Reshaping a nanobody against a bacterial PPC domain

The target is a bacterial PPC domain-containing protein, and the binder is a nanobody, a single antibody domain with three binding loops, CDR1 to CDR3.

Target sequence: MMNYKRIDDKIYISVDKGEFINQKLLEVSEIESLTSGWISGLGAISDVEIAYYDIDEKIYVKKIYDEDYELLSLTGNVTLLDQKPFIHTHISFSDTRFNAYGGHLFDAKVIAACELLILASPYKLNRKLNCNIGLSLWDL

Starting nanobody: QVQLQESGGGLVQAGGSLRLSCAASGSISNIYYMGWYRQAPGKQREFVAISSSRYTIYAGSVKGRFTISRDNAKNTVYLQMNSLEPEDTAVYYCNVLTPQGSYWGQGTQVTVSA

This is the structural model for those sequences.
Amino acid sequence: MMNYKRIDDKIYISVDKGEFINQKLLEVSEIESLTSGWISGLGAISDVEIAYYDIDEKIYVKKIYDEDYELLSLTGNVTLLDQKPFIHTHISFSDTRFNAYGGHLFDAKVIAACELLILASPYKLNRKLNCNIGLSLWDL
Amino acid sequence: QVQLQESGGGLVQAGGSLRLSCAASGSISNIYYMGWYRQAPGKQREFVAISSSRYTIYAGSVKGRFTISRDNAKNTVYLQMNSLEPEDTAVYYCNVLTPQGSYWGQGTQVTVSA
Repeated sequence: MMNYKRIDDKIYISVDKGEFINQKLLEVSEIESLTSGWISGLGAISDVEIAYYDIDEKIYVKKIYDEDYELLSLTGNVTLLDQKPFIHTHISFSDTRFNAYGGHLFDAKVIAACELLILASPYKLNRKLNCNIGLSLWDL
Repeated sequence: QVQLQESGGGLVQAGGSLRLSCAASGSISNIYYMGWYRQAPGKQREFVAISSSRYTIYAGSVKGRFTISRDNAKNTVYLQMNSLEPEDTAVYYCNVLTPQGSYWGQGTQVTVSA
């Protein structure tokens, strides 16, 4: 069962324990037929898969963090790629000693709660491959 | 770029099973999702199943009958289709989502006879 509510252009999402953040964002975005929007959130996570983009090799270098963490910030957007919602998020998170980490989020599992807000827009914001960068960027 | 090759389609009687395969090749760096969509004649392409490295999602109409799985060493995704019904008849397409874009195979025909 989806646990979210939309009021005008604001979508409030509560991600349940055991669910994955980007997966939930994508499901909600598809149900709501989103074409653009900004995303923010916080919570508690584990099984964190993040990366940084190596601009020379044009690949994401990935790392897994498999302990329990505070999700300090999630910032991202939803746009269109191949006429479907595409989720792009970055996070920062901290361990029990308050060391902080962060990166481009592939996904992370919620261990207690995760609260997200999507600010939706009617703008049909498409992504297009930029061959020099090696990523699909906003096509403004 | 990424090239996708589906296989395993064919003709099967209702209640039967098929296993589809999709091998990805080319310049593959990172994959968000691999999955399956299908398109029946005169209808729009519809979602069947996707797999990330961590979870799977199924369309309601196939949940409990179809199973998606991956062999990451071979960059291959499979769709095990059990208890097939005539309504499952369609061209099945493999899809791969990467940071560079979304890629599609040419499709494989599945026909389920009564």

Numbering runs sequentially along each chain, without an antibody scheme. The target's site includes a helix bearing Gln23, Leu26, Glu27 and Glu30, strands bearing Tyr60, Phe86, Phe106 and Ser136, and loop residues such as Phe20, Asp82 and Asp107.

Every structure and binding effect here is computed by a prediction model, and none is measured. Each step makes one or two swaps in the baseline, the best nanobody so far.

Problem: What does Y55D do in CDR2?

Solution: Y55D is predicted to bind far worse. The binder's Tyr55 lies against the target's Phe20, Gln23 and Asp107, hydrogen bonding to the last. With aspartate, the model finds no reliable docking. Losing the ring and putting a negative charge near Asp107 may be too costly in this setting. The baseline stays.

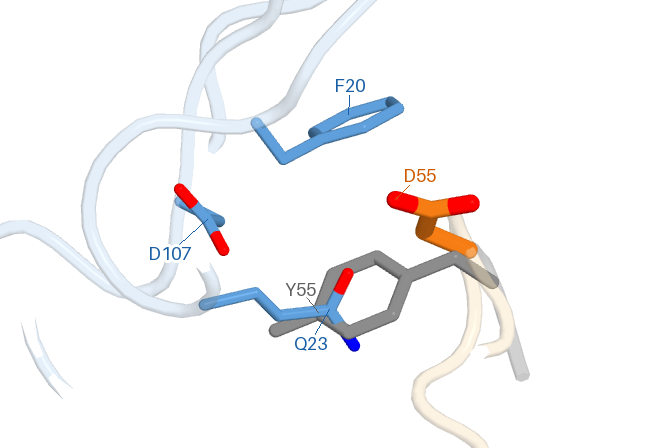
Y55D near the target's Phe20, Gln23 and Asp107, with the old side chain gray, the new one orange and target residues blue. These views use one predicted model apiece and draw its polar contacts as dashes; the discussion ignores those that don't recur across predictions.

Problem: How does S29K+I57R fare, spanning CDR1 and CDR2?

Solution: S29K+I57R is predicted to bind better and becomes the baseline. The binder's Lys29 rests on the target's Ile59, as serine did. Where Ile57 touched only the target's Gln23, Arg57 also reaches Glu27 and forms a salt bridge with Glu30. A long, positive side chain plausibly suits this acidic helix, though the swaps are not separated here. The binder's Tyr55 also loses its hydrogen bond to the target's Asp107.

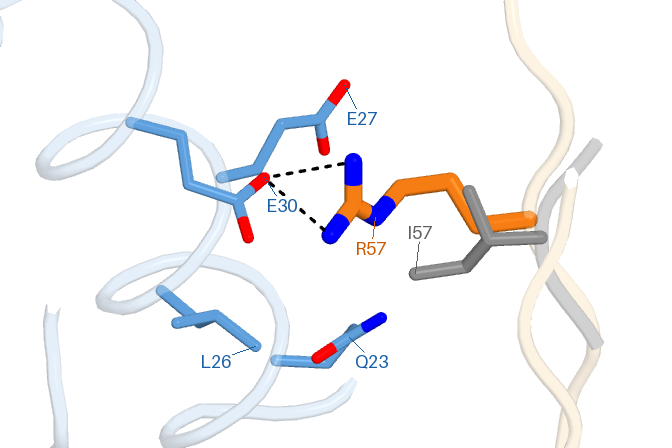
I57R beside the target's Gln23, Leu26, Glu27 and Glu30.

Problem: What happens with P99Y+Q100N in CDR3?

Solution: P99Y+Q100N is predicted to bind far worse and is dropped. The binder's Pro99 sits on the target's Tyr60 and makes a backbone-to-backbone hydrogen bond with Ser136. Tyrosine adds contacts with the target's Lys58 and Leu135 but loses that bond. The binder's Asn100, shorter than glutamine, no longer bonds to the backbone of the target's Gly134. Either loss could loosen the loop.

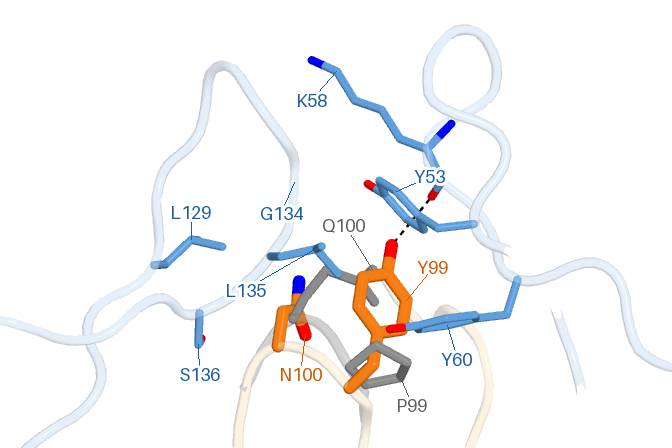
P99Y+Q100N with target residues including Lys58, Tyr60, Gly134, Leu135 and Ser136.

Problem: What about I31V+S102A, in CDR1 and CDR3?

Solution: The model predicts that I31V+S102A binds worse, so the baseline stands. Binder position 31 only grazes the target's Phe106 either way. Ser102 leans on the target's Asp82, which alanine merely brushes. Farther off, the binder's Arg54 loses its salt bridge with the target's Glu49. Neither swap can be singled out.

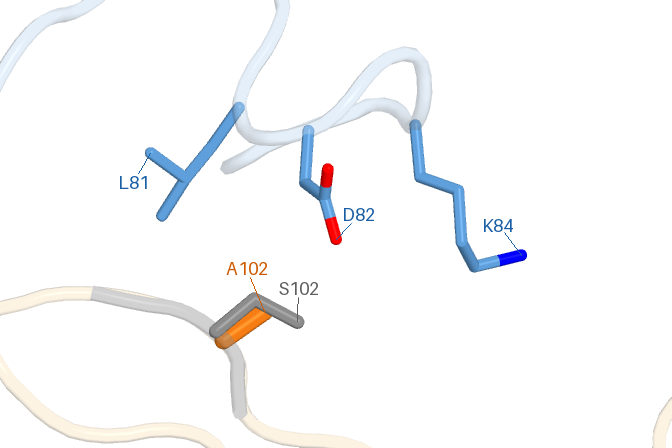
S102A near the target's Leu81, Asp82 and Lys84.

Problem: How does L97W affect CDR3?

Solution: L97W is predicted to bind worse and is set aside. The binder's Leu97 sits against the target's Phe86, and tryptophan spreads onto Leu81 and Lys84 too. However, the binder's Tyr37 and Trp104 lose hydrogen bonds to the target's Lys84 and Asp82, and the Arg54 salt bridge goes. The bulky ring seems to gain contact at the expense of the wider fit.

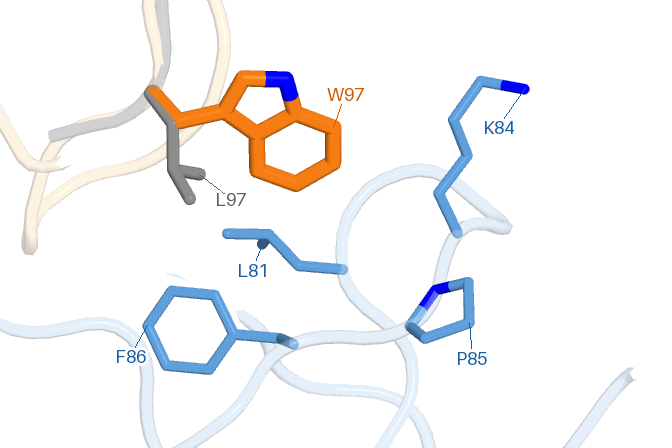
L97W beside the target's Leu81, Lys84, Pro85 and Phe86.

Problem: What does Y55D do when combined with a CDR3 swap, as Y55D+N95R?

Solution: Y55D+N95R is predicted to bind better and is carried forward. The binder's Asp55 keeps tyrosine's contact with the target's Phe20 but gives up its hold on Gln23, which now hydrogen bonds to the binder's Arg57. Asn95 bonded to the target's Lys84, whereas Arg95 just skims Lys84 and Leu81.

These contacts do not explain the gain. Since the first step, Lys29, Arg57 and Arg95 have arrived and the tyrosine's bond to the target's Asp107 has gone, so the cost of Y55D apparently depends on its surroundings.

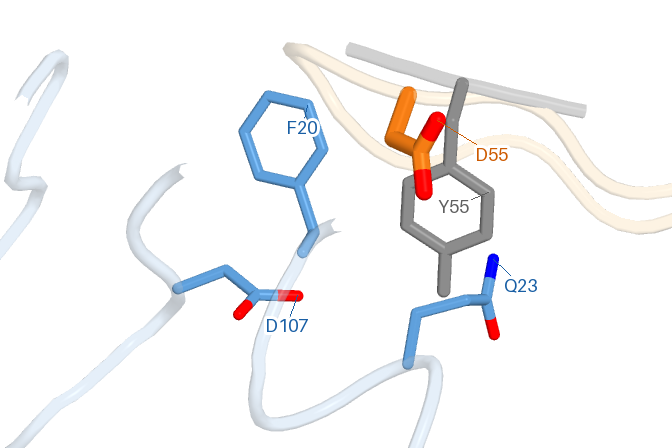
Y55D with the target's Phe20, Gln23 and Asp107.

Problem: What follows from Y32F in CDR1?

Solution: Y32F is predicted to bind about the same, and the baseline keeps tyrosine. Both binder rings nestle against the target's Phe86 and Phe106, but phenylalanine lacks the hydroxyl that bonds to His104. That bond appears dispensable.

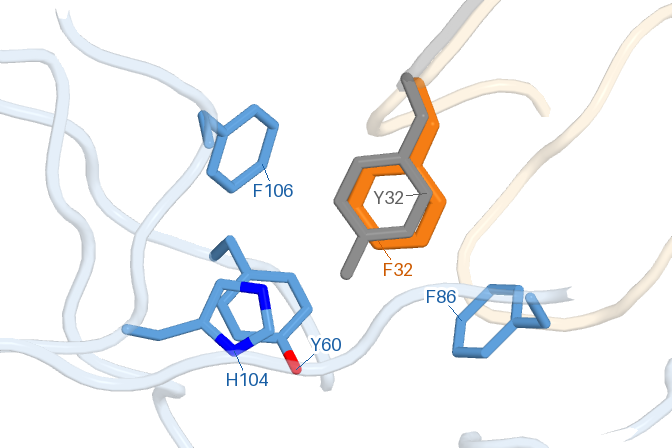
Y32F among the target's Tyr60, Phe86, His104 and Phe106.

Problem: How does Y32A+R54P, in CDR1 and CDR2, turn out?

Solution: Y32A+R54P is predicted to bind far worse and is discarded. No dependable complex emerges. Alanine removes the binder's ring from the target's Phe86 and Phe106, while proline replaces an arginine lying on the target's Phe20 and Ile64 and constrains the backbone. Either could be responsible.

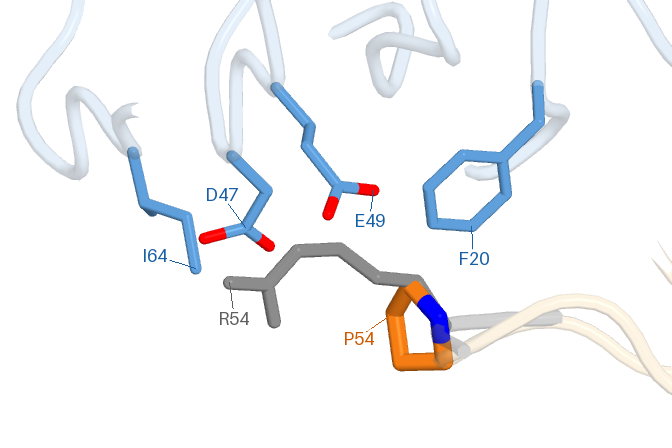
R54P laid onto the earlier design's pose, near the target's Phe20, Asp47, Glu49 and Ile64.

Problem: What is the effect of N30M in CDR1?

Solution: N30M is predicted to bind far worse, so asparagine stays. The binder's Asn30 hydrogen bonds to the backbone of the target's Tyr60 and fits against Tyr60 and Phe106. The variant cannot be placed with confidence, probably because methionine is longer and cannot supply that bond.

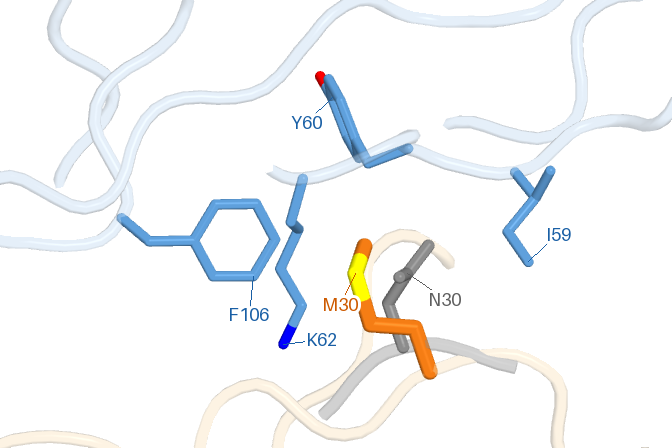
N30M laid onto the earlier design's pose, beside the target's Ile59, Tyr60, Lys62 and Phe106.

Problem: What comes of Y33R+P99L, in CDR1 and CDR3?

Solution: For Y33R+P99L the prediction is far worse binding, and the baseline holds. The binder's Tyr33 covers the target's Leu26, a greasy partner ill suited to a charge, and leucine lacks the ring that may shape the loop at Pro99. With no credible docked structure, the two effects cannot be untangled.

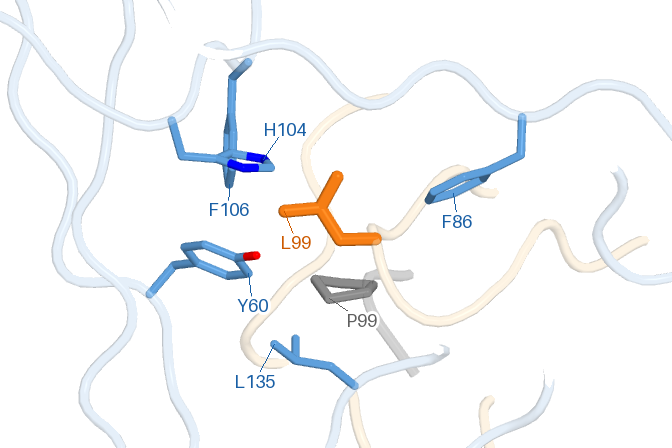
P99L near the target's Tyr60, Phe86, His104, Phe106 and Leu135.

Problem: Where does R57I+L97Y lead, in CDR2 and CDR3?

Solution: R57I+L97Y is predicted to bind far worse and is not kept. The binder's Ile57 still touches the target's Gln23 and Glu27, but arginine's hydrogen bond to Gln23 and salt bridge with Glu30 vanish. Tyr97 meets the target's Phe86 as leucine did, while the binder's Trp104 loses its bond to the target's Asp82. Both swaps may contribute.

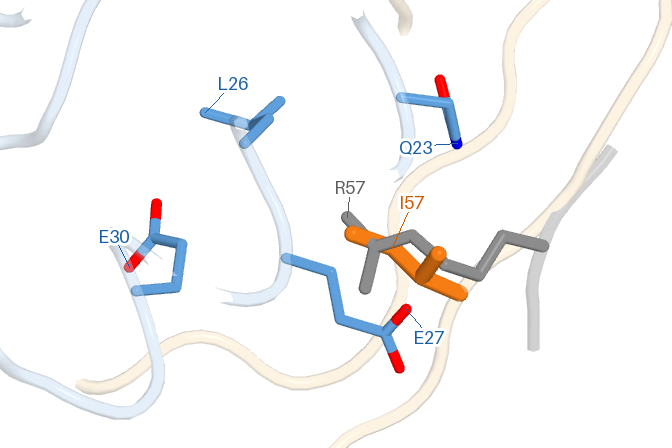
R57I beside the target's Gln23, Leu26, Glu27 and Glu30.

Problem: And R57H on its own?

Solution: R57H is predicted to bind far worse, leaving the baseline unchanged. The model settles on no trustworthy arrangement. Histidine is shorter than arginine and mostly neutral, so it likely cannot engage both the target's Gln23 and Glu30. This lone swap shows that the baseline depends on Arg57.

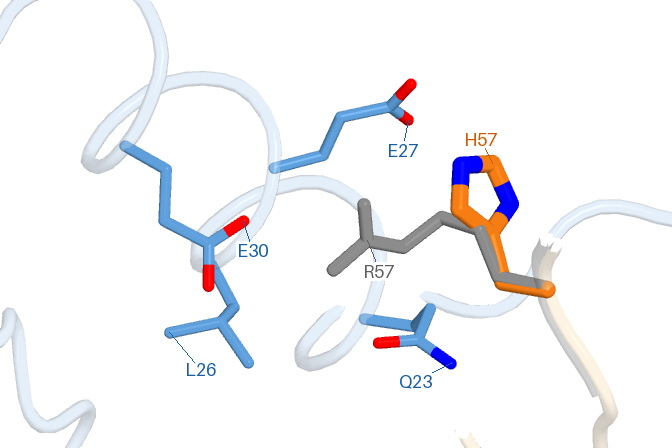
R57H laid onto the earlier design's pose, near the target's Gln23, Leu26, Glu27 and Glu30.

Problem: What does T56P do in CDR2?

Solution: T56P is predicted to bind better and becomes the baseline. Threonine and proline alike scarcely reach the target's Gln23, but their neighbours gain contacts. The binder's Ile50 now meets Gln23, and the backbone of its Asp55 hydrogen bonds to it. Proline may hold the loop in a shape that fits the helix.

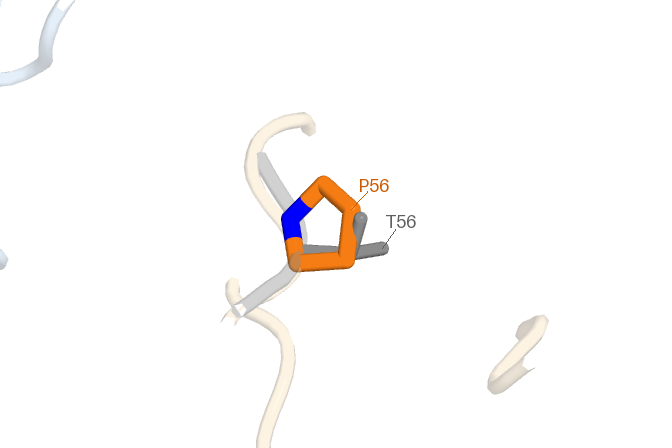
T56P, with no target residue close enough to be drawn.

Problem: How does R57P+P99A fare, in CDR2 and CDR3?

Solution: R57P+P99A is predicted to bind far worse and is dropped. It yields no convincing complex. The pair removes both the arginine that grips the target's Gln23 and Glu30 and the proline seated on its Tyr60, and their separate costs are unknown.

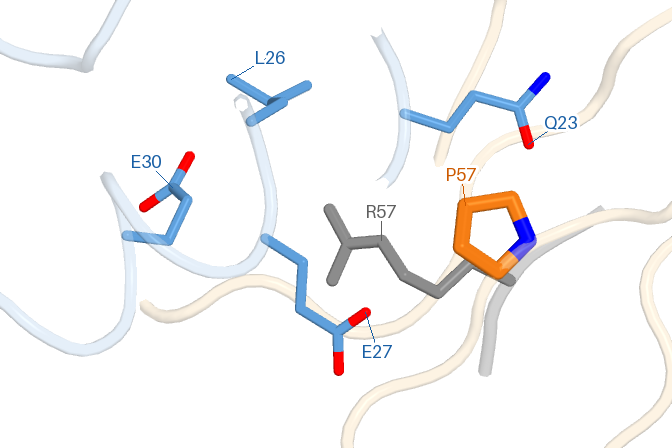
R57P near the target's Gln23, Leu26, Glu27 and Glu30.

Problem: What happens with N30V+P99F, in CDR1 and CDR3?

Solution: N30V+P99F is predicted to bind far worse, so the baseline remains. The binder's Phe99 keeps the backbone bond to the target's Ser136 and reaches beyond Tyr60 to Phe86, His88, His104, Arg127 and Leu135. Val30 retains the target's Phe106 but lets go of Tyr60, hydrogen bond included. That loss would fit the N30M result, though the large ring could also disturb the interface.

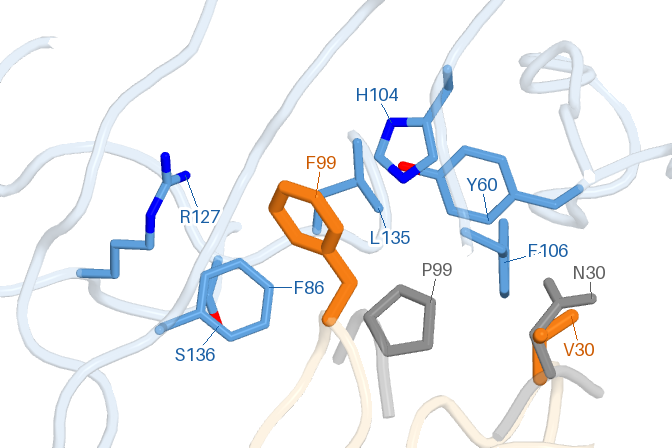
N30V+P99F with target residues including Tyr60, Phe86, Phe106 and Ser136.

Problem: What does L97S do in CDR3?

Solution: L97S is predicted to bind far worse and is set aside. Small, polar serine replaces the leucine resting on the target's Phe86, and the docking becomes uncertain. Since tryptophan also fared worse, a medium hydrophobic side chain seems to fit best.

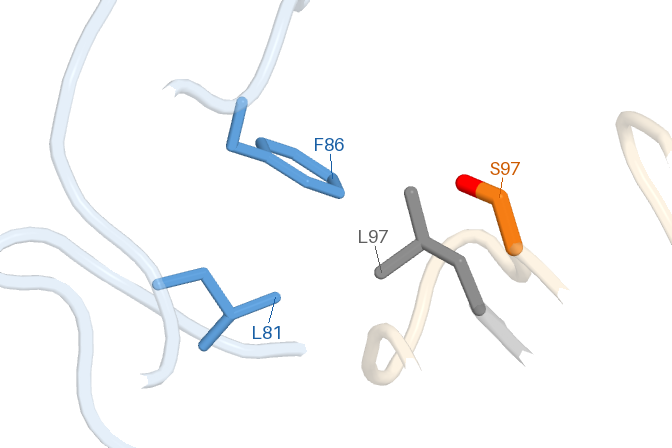
L97S beside the target's Leu81 and Phe86.

The best design overall carries S29K+Y55D+T56P+I57R+N95R. It is predicted to bind far better than the start, with a confidently modelled interface.

Final nanobody: QVQLQESGGGLVQAGGSLRLSCAASGSIKNIYYMGWYRQAPGKQREFVAISSSRDPRYAGSVKGRFTISRDNAKNTVYLQMNSLEPEDTAVYYCRVLTPQGSYWGQGTQVTVSA

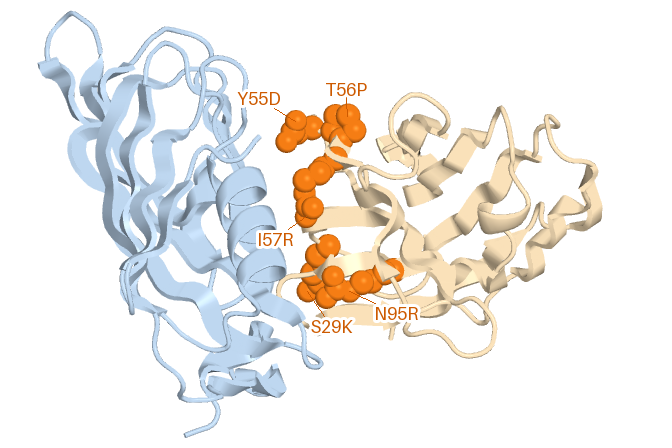
The final complex, with the target pale blue, the binder pale orange and side chains that differ from the start as orange spheres.

So what does this target want? On its helix, the predictions favor arginine at binder position 57, reaching Gln23 and Glu30, with proline at 56. On its aromatic patch, they favor binder Asn30 bonding to the Tyr60 backbone, tyrosine or phenylalanine at 32 against Phe86 and Phe106, and leucine at 97 on Phe86. They also favor keeping the binder's Tyr33, Arg54, Pro99 and Gln100, though these were only changed in pairs.

The predictions argue against hydrophobic replacements at binder position 30, shorter side chains at 57, and much larger or smaller ones at 97. Aspartate at 55 calls for care, since it remains near the target's like-charged Asp107 and is favored only alongside other swaps.